User: The target is nucleoside diphosphate kinase, with this sequence: MAHQERTFIAVKPDGVQRGLVGEIIKRFEQKGFRLVAMKFLQASEELLKQHYIDLKDRPFFPGLVKYMNSGPVVAMVWEGLNVVKTGRVMLGETNPADSKPGTIRGDFCIQVGRNIIHGSDSVKSAEKEISLWFKPEELVDYKPCAFDWIYE
The starting design is a 72-residue minibinder: SREEERRELLRLIQELLAEVREAAAEGRSISANATDGWFYLDLLARRFPDDPELRAAKDQADRLLAEIARQQ

This is the structural model for those sequences.
């Protein structure tokens, strides 16, 4: 059960334009997490309004939706032990200057406004985000051959 | 106008700062969606690169977020 925890990871439009999708996928795979789903899309404003619905009353909400709609994104679901917390550690800090070398933001970002990636902040948020961005049949059920080498 | 835009941006940043301070006081981490909001506001602030009030507000936000990260 604990090894079946899932997180939602999205490469934002700036991360896609910088060609960082492959590197981000590589880092999650090398950590030992399992890819469950992935899609490359132009996210509709309707989808983004639901994704950011907790911010709907914030004055910056329409601009944030427009920004995330401004170009294609890569949406992904990753699975593994503590993937929500570990995924956020792998992303690094909000300010790239505070992000340690070896994190995605620490290695690839200089400025706060270009932080390239979104990751779920909790298991509940991940469940909501996954169900919003993916239909159940888009989540692929398989056991990777390396499972017993990653977990005891 | 540009001045109205600047004042609105400063207000938006201060509103987010208030949320961050509240989370810190309650021992909560900042949500990923709120962080995305901050990234967007920081992007807008770059349209006013020499504005001392916006720079001060940004520095305050950065300092507070770093403090919350240390508490976790």
């Amino acid at each position: 059960m604990a090894h079946q925890e899932r997180t939602f990871i999205a490469v934002k439009p700036d991360g896609v334009q910088r060609g960082l999708v492959g590197e981000i996928i590589k880092r999650f795979e090398q950590k030992g997490f399992r890819l469950v789903a992935m899609k490359f899309l132009q996210a509709s404003e309707e989808l983004l309004k639901q994704h950011y619905i907790d911010l709907k009353d914030r004055p910056f909400f329409p601009g944030l939706v427009k920004y995330m709609n401004s170009g294609p994104v890569v949406a992904m679901v990753w699975e593994g032990l503590n993937v929500v917390k570990t995924g956020r550690v792998m992303l690094g800090e909000t300010n790239p200057a505070d992000s340690k070398p070896g994190t995605i933001r620490g290695d690839f970002c200089i400025q706060v406004g270009r932080n390239i990636i979104h990751g779920s902040d909790s298991v509940k948020s991940a469940e909501k985000e996954i169900s919003l961005w993916f239909k159940p049949e888009e989540l692929v059920d398989y056991k990777p051959c390396a499972f017993d080498w990653i977990y005891e | 106008s540009r001045e109205e835009e600047r004042r609105e941006l400063l207000r938006l940043i201060q509103e987010l700062l208030a949320e961050v301070r509240e989370a810190a006081a309650e021992g909560r981490s900042i949500s990923a969606n709120a962080t995305d909001g901050w990234f967007y506001l920081d992007l807008l602030a770059r349209r006013f690169p020499d504005d001392p009030e916006l720079r001060a507000a940004k520095d305050q936000a950065d300092r507070l977020l770093a403090e919350i990260a240390r508490q976790q």
Where does it sit on the target?

Expert: Mostly along its own second helix. Binder Asp36 reaches a polar pocket formed by target Lys12, Tyr52 and His118, while binder Tyr40 and Leu41 cover a hydrophobic patch around target Phe60, Leu64 and Tyr67. The same helix runs beside the target loop from Gln111 to Asn115. All structures and binding effects here are computed, not measured. Each design is compared with the template, meaning the best design so far.

User: What is the expected effect of arginine in place of Ser31 with phenylalanine in place of Asp36?

Expert: They are expected to diminish binding. Binder Ser31, in a loop, only grazes the target, but Asp36 forms a salt bridge with target Lys12 and hydrogen bonds with Tyr52 and His118. Phenylalanine can make none of these, a plausible cause, though the design has no reliable pose and neither replacement is tested alone.

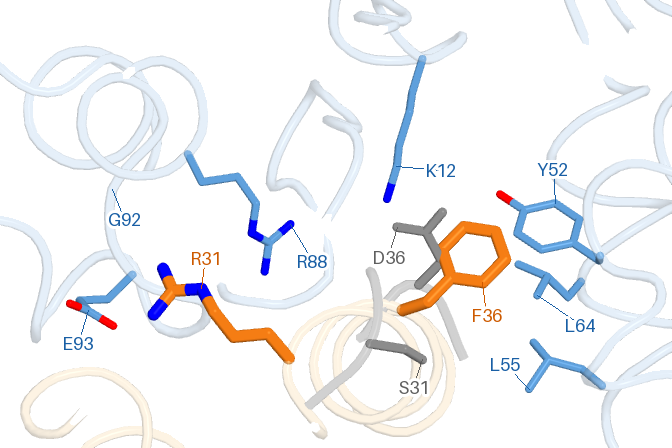
Phenylalanine in place of Asp36 and arginine in place of Ser31 are overlaid on the template's pose, with old side chains gray, new ones orange and target residues, including Lys12 and Tyr52, blue. Throughout, dashed lines are the polar contacts of just the one model drawn; the discussion ignores those that don't recur across predictions.

User: Give a verdict on leucine in place of Gly37: tighter, looser or the same?

Expert: Looser, by prediction. Binder Gly37, in the second helix, lightly touches target Phe60 and Leu64. The leucine design cannot be placed with confidence, perhaps because the helix lies too close there to admit a bulky side chain.

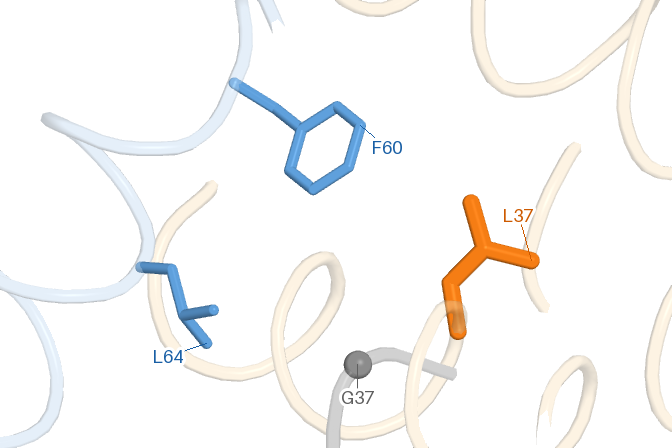
Leucine in place of Gly37 is shown with target Phe60 and Leu64.

User: Is the design with valine in place of Asp42 going to bind worse?

Expert: No, it is predicted to bind better, and it becomes the template. Binder Asp42, in the second helix, rests against target Val112 and hydrogen-bonds to the backbone of Gly113. Valine gives up that bond and packs against both residues, while binder Thr35 loses contact with target Thr94. A nonpolar side chain probably suits target Val112 better than a charge does.

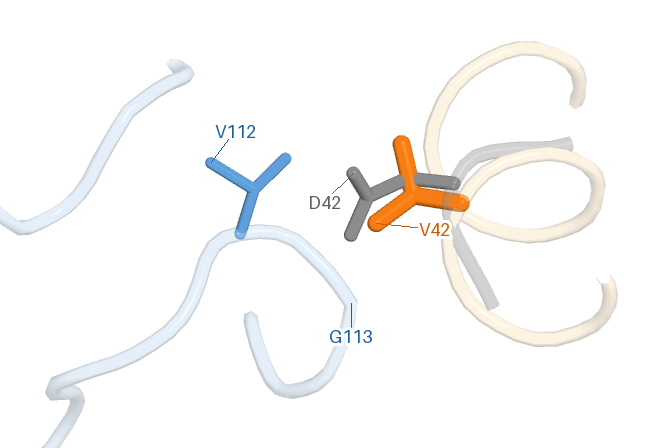
Valine in place of Asp42 is shown with target Val112 and Gly113.

User: Does arginine in place of Ala69 weaken the interaction?

Expert: No, the modelled interaction is essentially unaffected, so the template stays. Binder Ala69, in the third helix, hardly reaches target Glu93, whereas arginine lies against it and forms a salt bridge. Such pairs often gain little when they must compete with water.

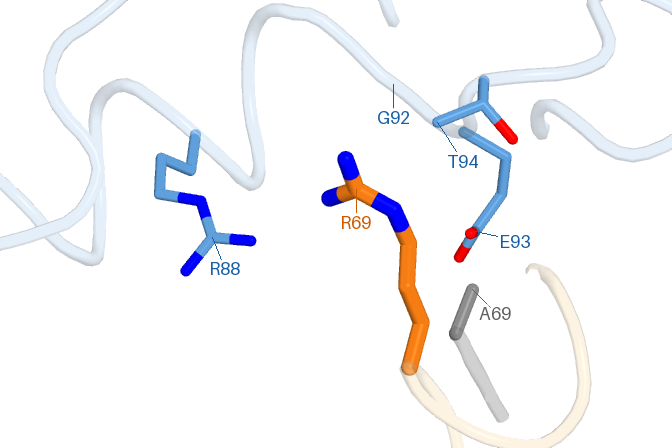
Arginine in place of Ala69 is shown with target Arg88, Gly92 and Glu93.

User: I need a binder at least as good as the template. Does arginine in place of Ala32 clear that bar?

Expert: No, it is predicted to fall far short. Binder Ala32, early in the second helix, nestles against target Asp121 and hydrogen-bonds to it through its own backbone. Arginine could in principle pair with that aspartate, but no dependable pose emerges, suggesting too little room.

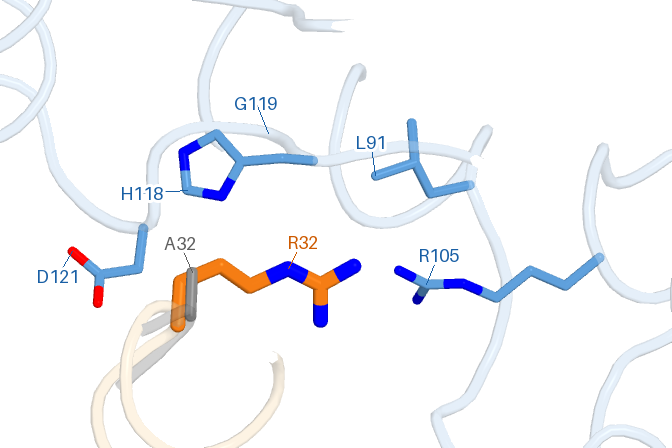
Arginine in place of Ala32 is shown with target Arg105, His118 and Asp121.

User: What should I expect from tryptophan in place of Tyr40 with histidine in place of Ala66?

Expert: Binding is expected to diminish. Tryptophan covers the same target residues as tyrosine: Phe60, Gly63, Leu64 and Tyr67. In the third helix, histidine turns a faint contact with target Asp98 into packing and a hydrogen bond, and binder Thr35 regains target Thr94. These contacts do not explain the decline.

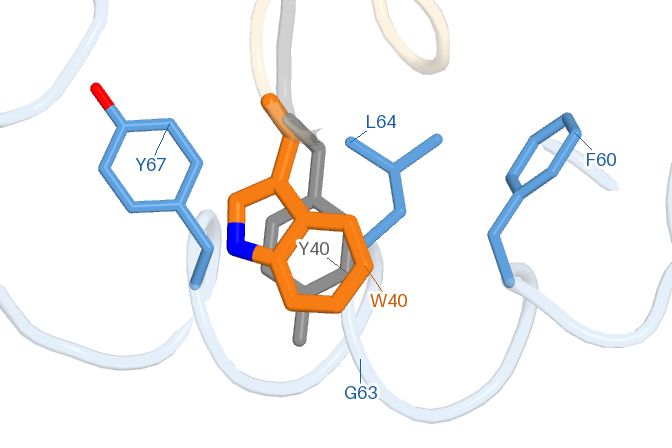
Tryptophan in place of Tyr40 is shown with target Phe60, Gly63, Leu64 and Tyr67.

User: Glutamate in place of Ser29 with arginine in place of Ala32: tighter, looser or the same?

Expert: Far looser, as computed, and without a trustworthy pose. Binder Ser29 is a loop residue with no lasting target contact. Arginine in place of Ala32 does similar damage alone, so disrupting the fit against target Asp121 is the likelier cause.

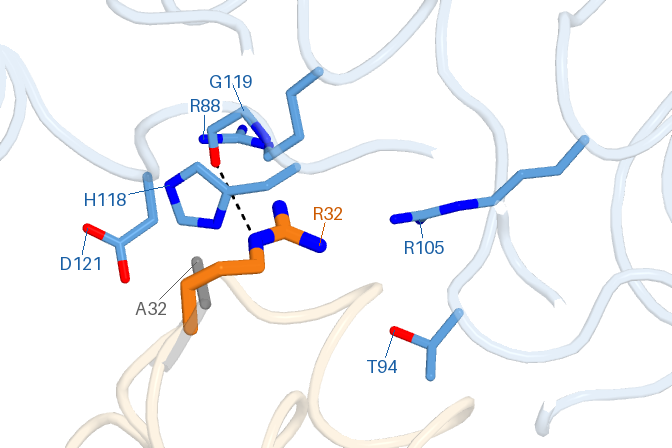
Arginine in place of Ala32 is shown with target Arg88, Arg105 and Asp121.

User: Will isoleucine in place of Gly37 make binding worse?

Expert: Yes, far worse in the prediction. As with leucine, the pose is uncertain. Isoleucine probably crowds target Phe60 and Leu64, and its branch next to the backbone may be even harder to accommodate.

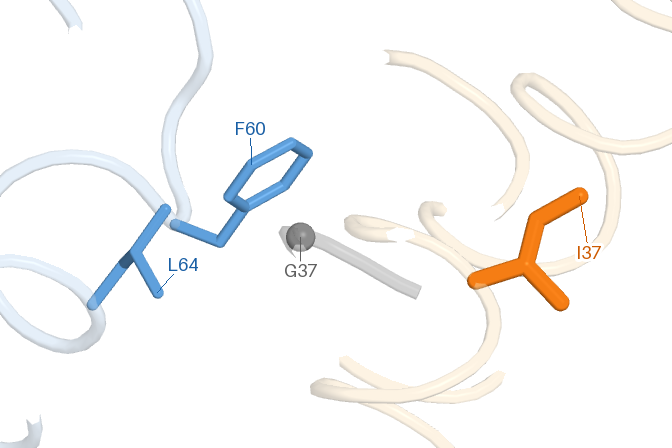
Isoleucine in place of Gly37 is overlaid on the template's pose beside target Phe60 and Leu64.

User: Does aspartate in place of Phe39 weaken the interaction?

Expert: No, the predicted interaction tightens, and this design becomes the template, retaining Val42. Binder Phe39, in the second helix, leans on target Thr94, Val112 and Asn115. Aspartate instead forms a salt bridge with target Lys12 and hydrogen bonds to the backbone of Gly113, Arg114 and Asn115, plus the Asn115 side chain. These partners seem to outweigh the nearby negative charge of target Asp14. Elsewhere, binder Glu15, Leu16 and Thr35 pick up target Pro59, Phe60 and Thr94, respectively.

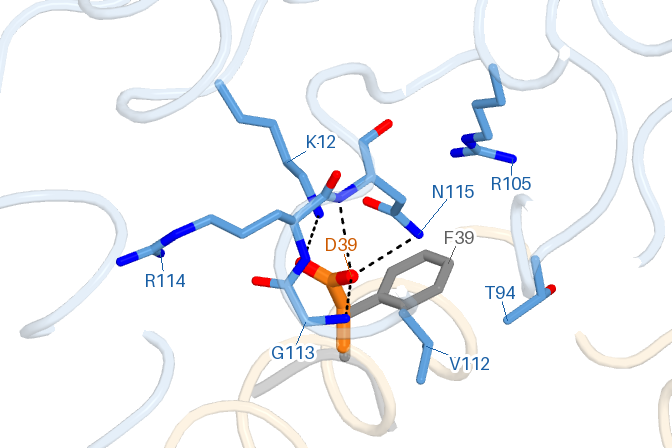
Aspartate in place of Phe39 is shown with target Lys12, Gly113, Arg114 and Asn115.

User: Does leucine in place of Arg46 with histidine in place of Ala66 measure up to the template?

Expert: Yes, it roughly matches it in predicted binding, but is not carried forward. Binder Arg46, late in the second helix, hydrogen-bonds to target Gln111 and the Val112 backbone, yet sits near the positive Arg114. Leucine sheds both the bonds and the repulsion. Histidine adds a hydrogen bond to target Glu93 and firmer contact with Asp98, while binder Leu16 and Thr35 lose their new contacts. The gains and losses may cancel.

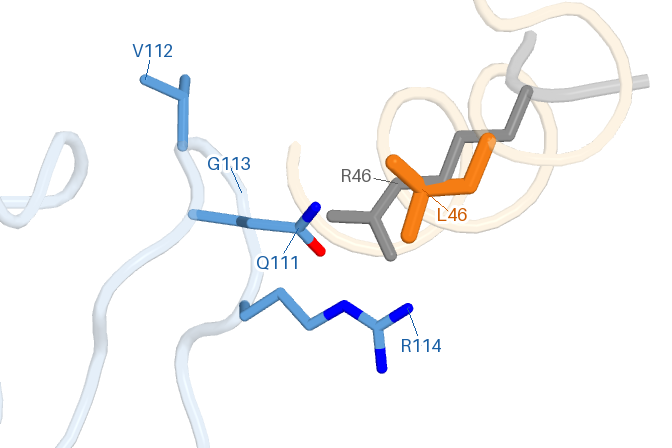
Leucine in place of Arg46 is shown with target Gln111, Val112 and Arg114.

User: What is the expected effect of proline in place of Asp39 with valine in place of Arg46?

Expert: They are expected to diminish binding greatly. Proline still touches the target loop but loses the hydrogen bonds there and the salt bridge to target Lys12, and it may distort the helix. Valine keeps none of arginine's contacts, and binder Asn33 loses hydrogen bonds to target His51 and Asp54. Proline is the stronger suspect, though it is not tested alone.

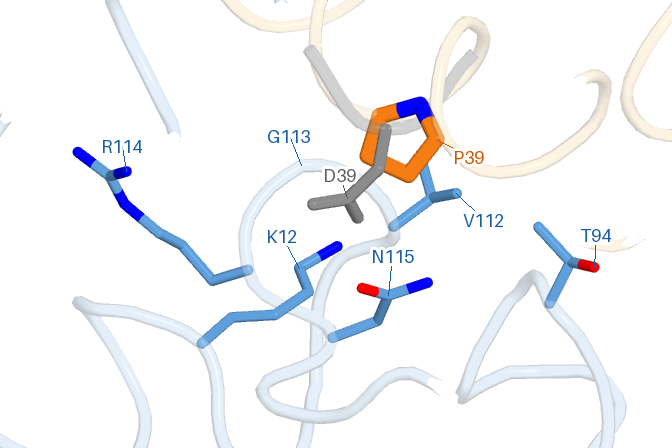
Proline in place of Asp39 is shown with target Lys12, Val112, Gly113 and Asn115.

User: What is the verdict on tyrosine in place of Trp38 with arginine in place of Ala69?

Expert: Tighter, by prediction, and both enter the template. In the second helix, tryptophan skims target Thr94 and Val112, while tyrosine skims Arg114. Binder position 69 shifts from target Glu93 to Gly92. Binder Asp62 gains a salt bridge with target Arg114, while binder Glu15, Leu16 and Thr35 lose contacts. The binder may settle differently, but neither replacement can take sole credit, and Arg69 alone is neutral in an earlier template.

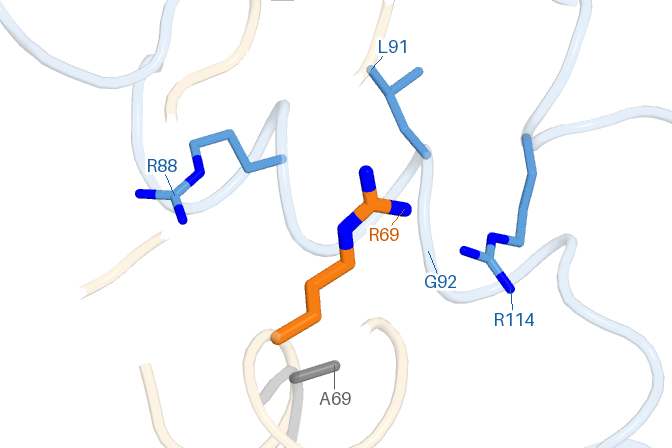
Arginine in place of Ala69 is shown with target Arg88, Leu91 and Gly92, with the old binder overlaid on the new pose.

User: Is the design with leucine in place of Ala34 and glutamine in place of Asp62 going to bind worse?

Expert: No, about equally as modelled, so the template stays. Leucine, in the second helix, brushes target Leu55 as alanine does, and also Arg58 and Phe60. Glutamine, in the third, loses the salt bridge to target Arg114, and binder Arg69 nears the positive target Arg88. That bridge therefore seems dispensable, unless leucine compensates.

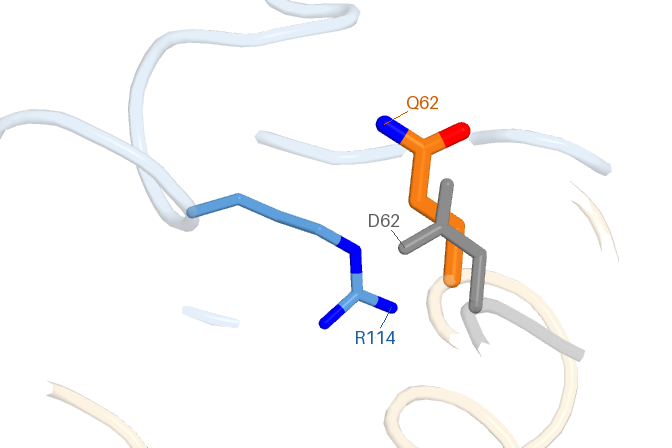
Glutamine in place of Asp62 is shown with target Arg114.

User: Does tyrosine in place of Asp39 weaken the interaction?

Expert: Yes, it greatly weakens the predicted interaction. Tyrosine rests on target Val112 and Asn115 but loses the salt bridge to Lys12. Binder Asp36 also stops packing against target His118, and binder Asp62 parts from target Arg114. Extra packing by binder Tyr40, Val42 and Leu43 apparently cannot make up for this.

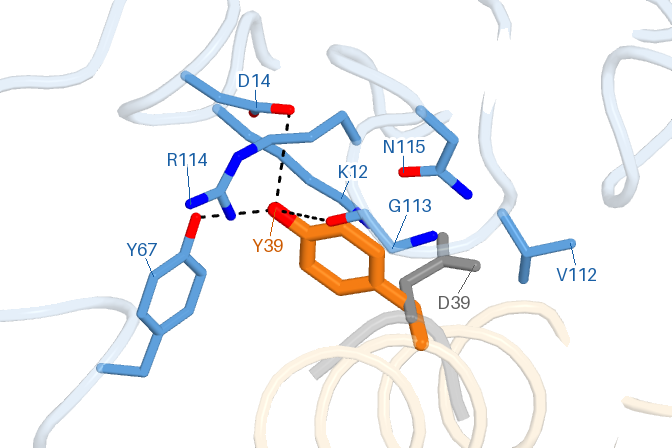
Tyrosine in place of Asp39 is shown with target Lys12, Val112 and Asn115.

User: Does glutamate in place of Asp39 with alanine in place of Arg69 clear the template's bar?

Expert: No, it is computed to fall short. Glutamate keeps the salt bridge to target Lys12 and hydrogen-bonds to Asn115, while alanine gives up the contact with target Gly92. Binder Asp36 and Asp62 suffer the same losses as in the Tyr39 design. The longer acid may nudge the helix, but removing Arg69 could also matter.

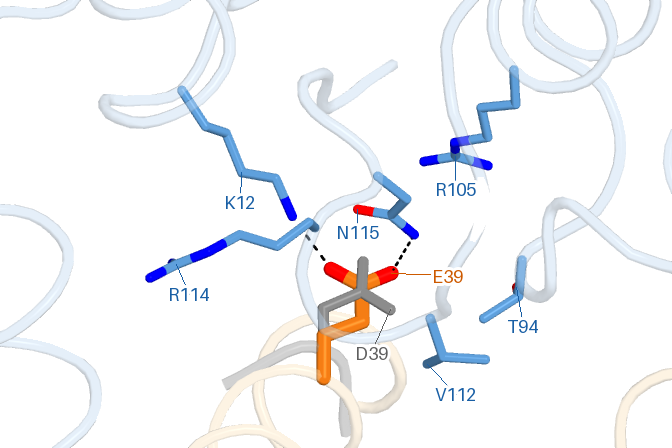
Glutamate in place of Asp39 is shown with target Lys12, Thr94, Val112 and Asn115.

User: What should I expect from valine in place of Asn33 with glutamate in place of Ala56?

Expert: Essentially no effect on binding is expected, and the template stays. Valine, in the second helix, loses asparagine's hydrogen bonds to target His51 and Asp54 but still lies against Tyr52 and Leu55. Binder Tyr40 gains contacts with target Phe60 and the Gly63 backbone, which may compensate. Binder position 56, in the third helix, makes no lasting contact either way.

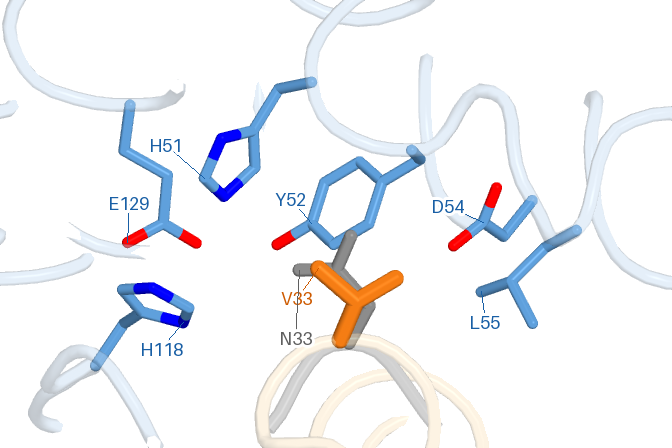
Valine in place of Asn33 is shown with target His51, Tyr52, Asp54 and Leu55.

User: Which design is best overall?

Expert: The one carrying Tyr38, Asp39, Val42 and Arg69. It is predicted to bind far better than the start, with a confidently modelled interface.
Its sequence is: SREEERRELLRLIQELLAEVREAAAEGRSISANATDGYDYLVLLARRFPDDPELRAAKDQADRLLAEIRRQQ

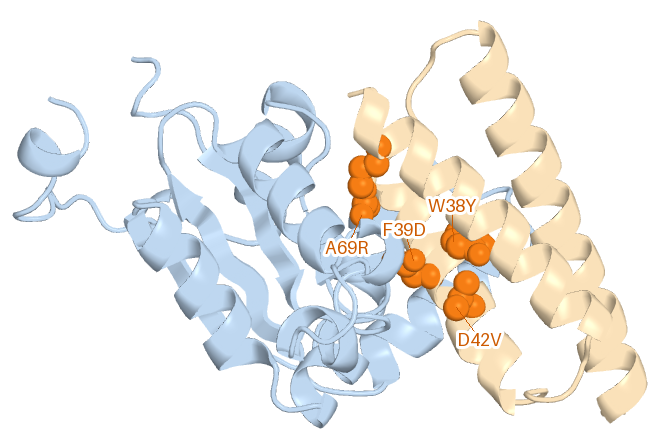
The final complex shows the target in pale blue and the binder in pale orange, with side chains that differ from the start as orange spheres.

User: What does this target want from a binder?

Expert: The predictions favor a helix presenting two short acids, Asp36 and Asp39, to target Lys12, with the first also reaching target Tyr52 and His118 and the second lying against Arg114 and Asn115. Beside them, binder Tyr40, Leu41 and Leu43 cover the hydrophobic patch, and valine is preferred to aspartate at position 42. Binder Tyr38 and Arg69 are favored as a pair, while positions 33, 34, 46 and 62 appear more tolerant.

The predictions also favor keeping binder Ala32 and Gly37 small. They argue against bulk at those two positions, aromatic rings at 39 and, less certainly because other replacements accompany them, phenylalanine at 36, proline or glutamate at 39, and tryptophan at 40.